Side-chain preferences of a nanobody modelled against an EfeO-type cupredoxin-like protein

The target is a bacterial EfeO-type cupredoxin-like domain-containing protein, represented by this sequence: MFNAIFVGMILSVAHAAPGPTTTETRHRVDLFATERGFEPDRIDVRRGEPIRLVVTRTTDKTCATAIVIKDLGIKRALPLNRPVVIDFTPTKTGELTYSCGMKMIGGVLLVQ

The binder is a nanobody (VHH) with the starting sequence: QVQLQESGGGLVQAGGSLRLSCTTSGFTFSKYALSWFRQAPGEEREFVGAISADGDETYYADSVKGRFTISRDNAKNTFYLQMNSLKTEDTAVYYCAAFRFSEYGGKKYEYWGQGTQVTVSS

Residues are numbered sequentially along each chain, not by an antibody scheme. The site centres on a target loop bearing two methionines, M102 and M104. Binder residues A33 (CDR1), A50 (CDR2) and F99 (CDR3) gather around M104, while S52 and Y59 of CDR2 meet M102. CDR3 also reaches the target's strand residues T97, G106 and G107 and its acidic loop residue D41.

All structures are computed, and every statement about binding is a prediction drawn from a modelled interface, not a measurement. Each round mutates the baseline, the best design so far, and is judged against it.

Round 1. I51→V shortens a CDR2 side chain that only grazes target M102. The variant ranks about the same and is not retained. Valine keeps the same marginal contact, which suggests that the missing methyl group contributes little.

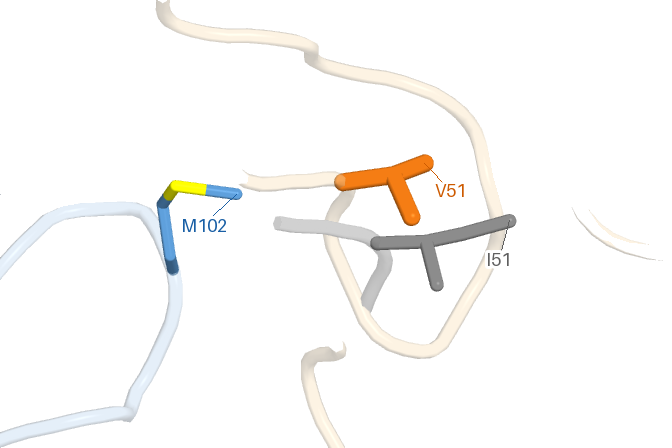
Binder mutation I51→V beside target M102, with the old side chain in gray, the new one in orange and the target in blue. Throughout, dashed lines are the polar contacts of just the one model drawn; a bond that most other predictions lack is treated as absent in the text.

Round 2. K108→E reverses the charge of a CDR3 lysine that forms a salt bridge with target D41 and a hydrogen bond to the backbone of target G106. Predicted affinity decreases, and no reliable bound arrangement emerges. Glutamate cannot donate that hydrogen bond and probably repels D41.

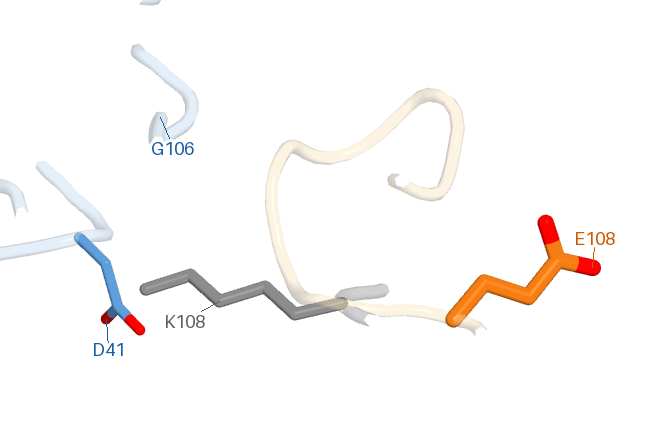
Binder mutation K108→E with target D41 and G106.

Round 3. F99→Y adds a hydroxyl to the CDR3 ring that rests on target M104. The result is a poorer predicted binder whose placement is uncertain. One possible cause is the cost of burying a hydroxyl without a hydrogen-bonding partner.

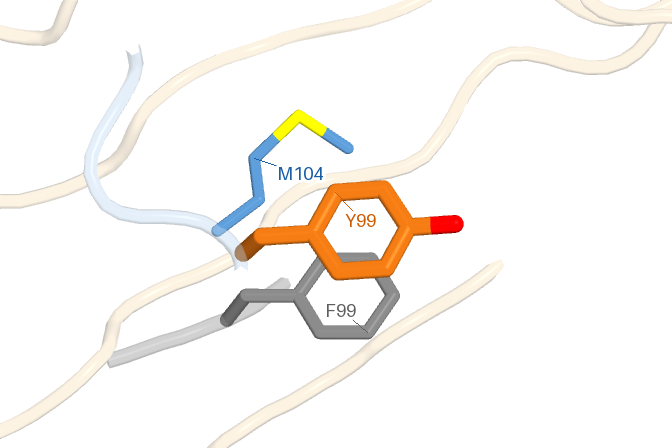
Binder mutation F99→Y beside target M104.

Round 4. G106→L replaces a binder glycine in CDR3 that lightly brushes target E95 and V108. This design ranks worse and cannot be positioned with confidence. Leucine may crowd the target's strands, or the loop may need the backbone freedom of glycine.

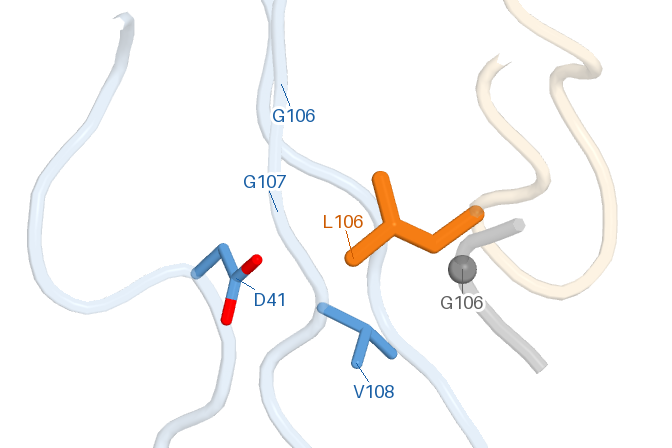
Binder mutation G106→L with the target's D41, G106, G107 and V108.

Round 5. F99→W enlarges the binder's aromatic contact with target M104. Predicted affinity is essentially unchanged, so the baseline keeps phenylalanine. Tryptophan reaches both M104 and target I105, while binder Y59 loses its hydrogen bond to target T65, and the two changes may offset each other. Tolerance of this larger ring argues against size alone as the problem with tyrosine.

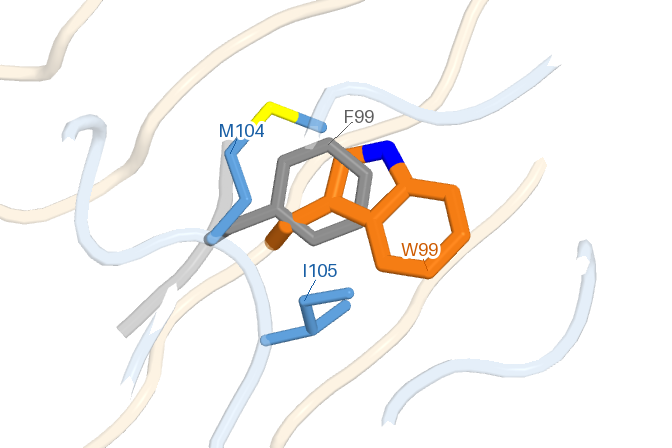
Binder mutation F99→W with target M104 and I105.

Round 6. A50→K puts a long, charged side chain in place of the CDR2 methyl group lying against target M104. It ranks worse, with no dependable model of the complex. The space beside the methionine is plausibly too tight for lysine, whose charge would also be costly to bury.

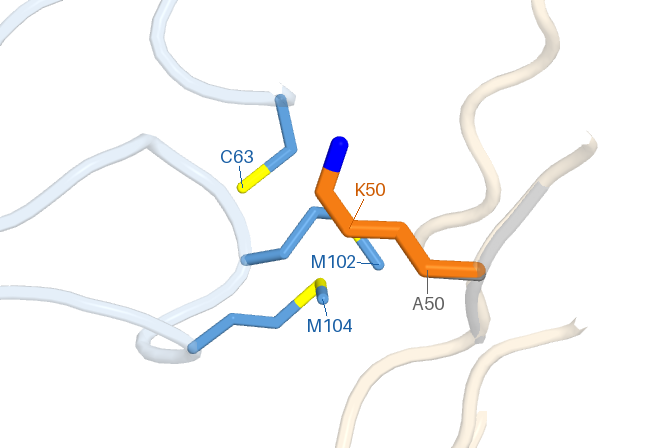
Binder mutation A50→K, laid onto the baseline's pose, with target C63, M102 and M104.

Round 7. K108→Y substitutes a neutral aromatic residue for the binder lysine that engages target D41 and the target G106 backbone. Predicted affinity falls, and the binding geometry is left unresolved. Together with round 2, this suggests that the positive charge itself matters, since a neutral replacement also fares poorly.

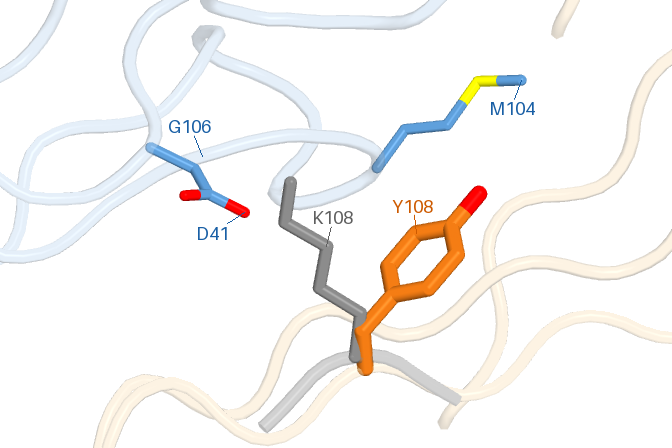
Binder mutation K108→Y with target D41, M104 and G106.

Round 8. A50→Y exchanges the binder's small contact with target M104 for a phenolic ring. The variant is a poorer predicted binder and finds no convincing position on the target. Because tyrosine is uncharged, bulk is the likeliest fault it shares with lysine.

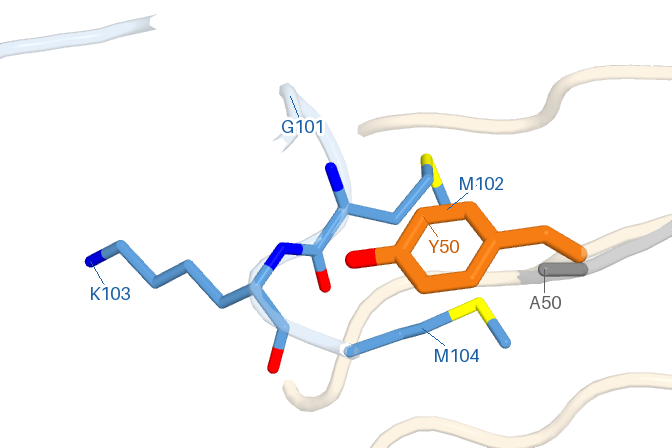
Binder mutation A50→Y, laid onto the baseline's pose, with target G101, M102, K103 and M104.

Round 9. E110→R reverses a CDR3 charge at a position with no persistent target contact. The ranking hardly moves, and the mutation is set aside. Arginine likewise finds no stable partner, which probably explains the indifference, although the hydrogen bond from binder Y59 to target T65 disappears.

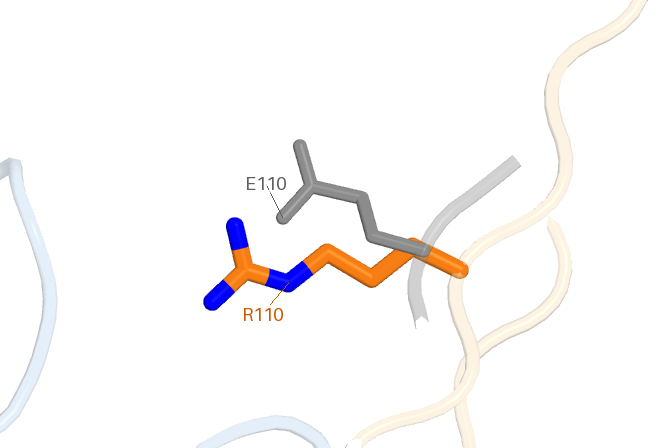
Binder mutation E110→R, with no target residue close enough to be drawn.

Round 10. S52→P introduces a rigid ring where a CDR2 serine meets target M102. Predicted affinity stays about level, and the baseline stands. Proline preserves the M102 contact, so the serine hydroxyl appears dispensable. Binder framework residues E46 and F47 gain contacts with target K61 and T62, respectively, without evident benefit.

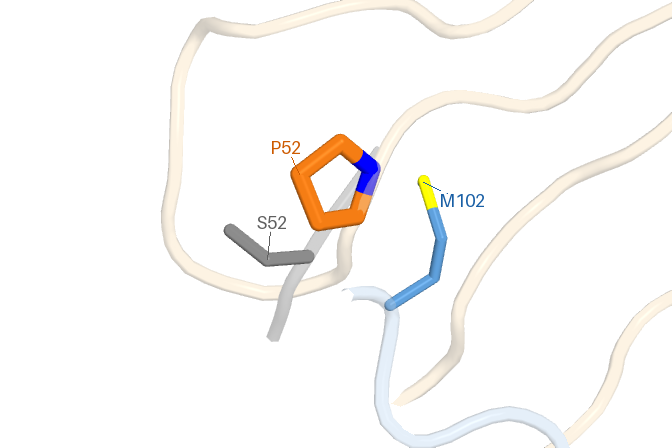
Binder mutation S52→P beside target M102.

Round 11. A50→F places a wholly nonpolar ring at the binder alanine adjoining target M104. The design ranks worse and yields no trustworthy pose. Charged, polar aromatic and nonpolar replacements have now all lowered predicted affinity, which points to a shortage of room at this position.

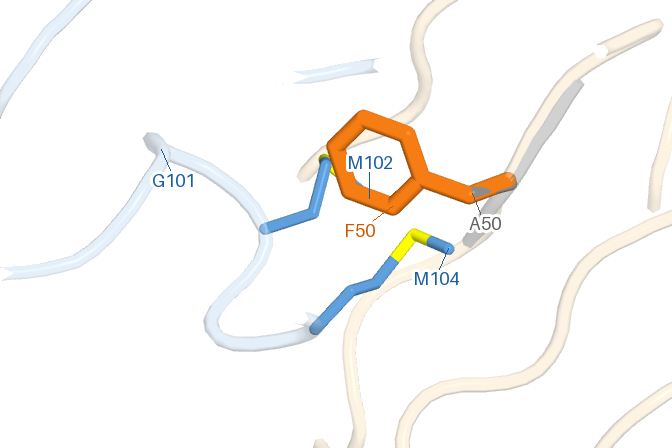
Binder mutation A50→F, laid onto the baseline's pose, with target G101, M102 and M104.

Round 12. F101→H puts a smaller, more polar ring in place of the CDR3 phenylalanine covering target T97, G106 and G107. Predicted affinity decreases, and the complex is not confidently modelled. Glycines leave the face of a strand open to a flat hydrophobic group, and histidine probably covers that face less well.

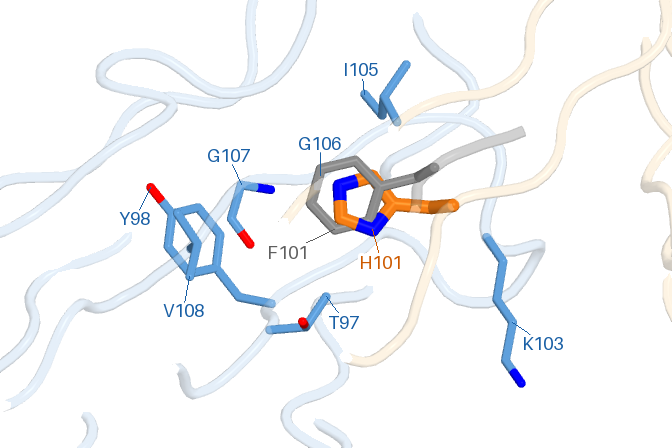
Binder mutation F101→H with target T97, Y98, K103, I105, G106, G107 and V108.

Round 13. F101→Q trades the same binder ring, over target T97 and the glycine pair, for a flexible amide. A poorer predicted binder results, again without a secure pose. Both substitutions are consistent with a patch that prefers a nonpolar aromatic partner.

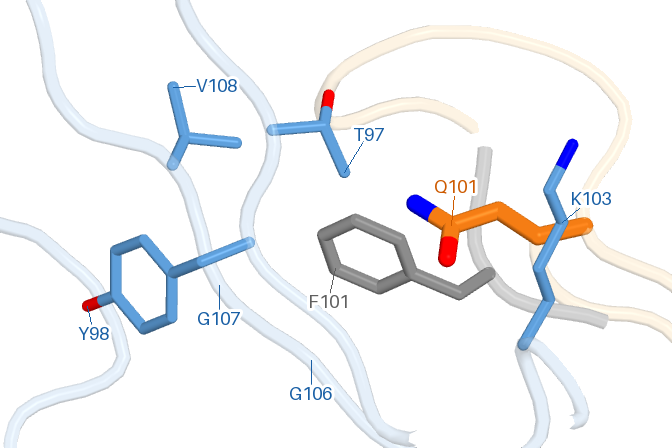
Binder mutation F101→Q with target T97, Y98, K103, G106, G107 and V108.

Round 14. F99→K replaces the binder ring on target M104 with a flexible, positively charged chain. The variant ranks better and becomes the baseline. Lysine still lies against M104, presumably through its methylene groups. Binder E46, F47 and E103 gain contacts with target K61, T62 and K103, respectively, while binder Y59 loses its hydrogen bond to target T65. A slimmer side chain may let the nanobody settle more broadly, although the same framework contacts brought no clear advantage in round 10.

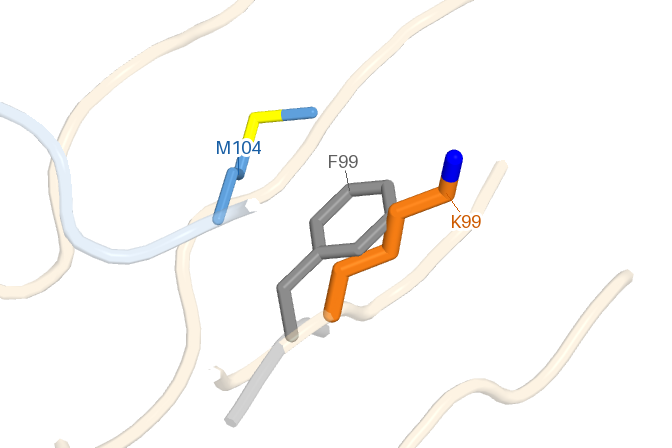
Binder mutation F99→K beside target M104.

Round 15. Y104→D, made on the baseline carrying K99, turns a CDR3 tyrosine with no lasting target contact into a small acid. Predicted affinity increases, and the mutation is carried forward. Aspartate has no consistent partner either, though binder Y59 now meets target D60. The contacts at the mutated position do not explain the gain, which may reflect loop shape or longer-range electrostatics.

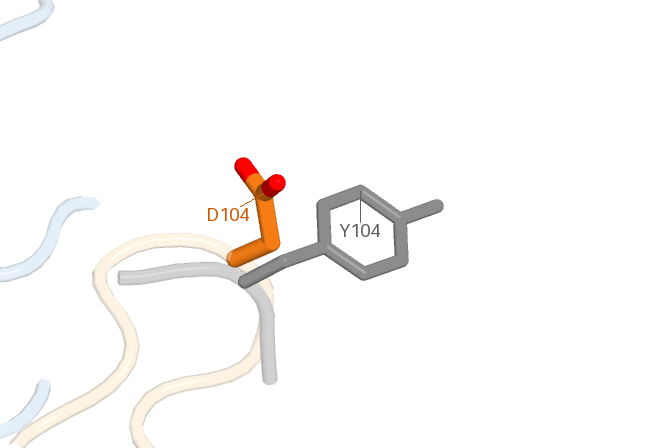
Binder mutation Y104→D, with no target residue near enough to be shown.

Round 16. G105→T adds a branched side chain to a CDR3 glycine in glancing contact with target E95 and V108. This is a better predicted binder, and T105 joins K99 and D104 in the baseline. Threonine itself only skims E95, but binder D104 takes over a salt bridge to target K70 from binder E103, and binder F47 gains contact with target C63. The benefit is probably indirect, arising from a more restricted loop that presents D104 to the lysine.

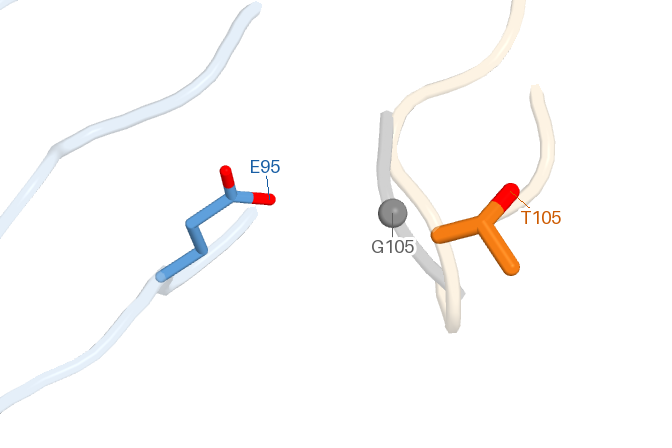
Binder mutation G105→T beside target E95.

Round 17. K99→Y returns an aromatic ring to the binder position that lies against target M104. It ranks far worse, so lysine stays. Tyrosine maintains the M104 contact, binder E103 gains a hydrogen bond to target S99, and binder K108 rests against target D41. However, binder Y59 and D62 both lose their hold on target D60. The rigid, hydroxyl-tipped ring may shift the nanobody away from that loop, in keeping with the poor showing of tyrosine in round 3.

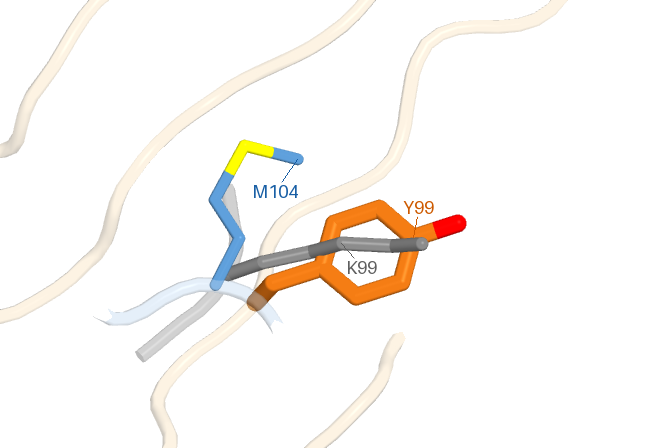
Binder mutation K99→Y beside target M104.

Round 18. E103→S shortens and neutralises a CDR3 glutamate that lies against target K70 and K103 and shares a backbone hydrogen bond with target T97. Predicted affinity decreases sharply, and the baseline is unchanged. Serine preserves the backbone bond but reaches neither lysine, and binder F47 loses contact with target C63. The value of glutamate therefore seems to lie in its length, its charge or both.

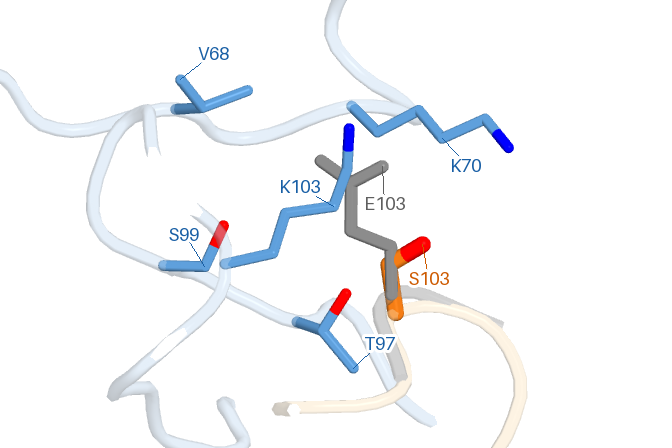
Binder mutation E103→S with target V68, K70, T97, S99 and K103.

The best design overall is that of round 16, F99→K + Y104→D + G105→T, which ranks far better than the start and has a confidently predicted interface. Its sequence is: QVQLQESGGGLVQAGGSLRLSCTTSGFTFSKYALSWFRQAPGEEREFVGAISADGDETYYADSVKGRFTISRDNAKNTFYLQMNSLKTEDTAVYYCAAKRFSEDTGKKYEYWGQGTQVTVSS

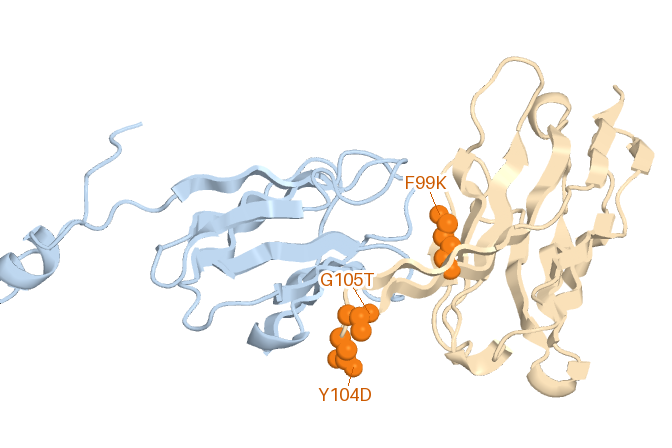
The whole final complex, with the target in pale blue, the binder in pale orange and the side chains changed by F99→K + Y104→D + G105→T as orange spheres.

The predictions favor a binder that fits closely around the target's methionine loop without crowding it. In the final model, binder A33 and K99 meet target M104, while binder A50 and E57 meet target M102. Position 50 is best kept small, and position 99 does best with lysine, ahead of phenylalanine or tryptophan. Phenylalanine is preferred at binder position 101, where it covers target T97, S99, I105, G106 and G107. Binder F47, Y59 and D62 extend the interface along the target loop that includes D60 to C63, although no round tests them directly.

Around this core, the predictions favor complementary charges: binder K108 opposite target D41, E103 against target K70 and K103, and D104 paired with target K70. Threonine at binder position 105 may help by shaping the loop, whereas the mutations tried at binder positions 51, 52 and 110 make little difference. The changes to avoid in the binder are bulk at 50, tyrosine at 99, polar replacements at 101, serine at 103, leucine in place of glycine at 106, and loss of the positive charge at 108.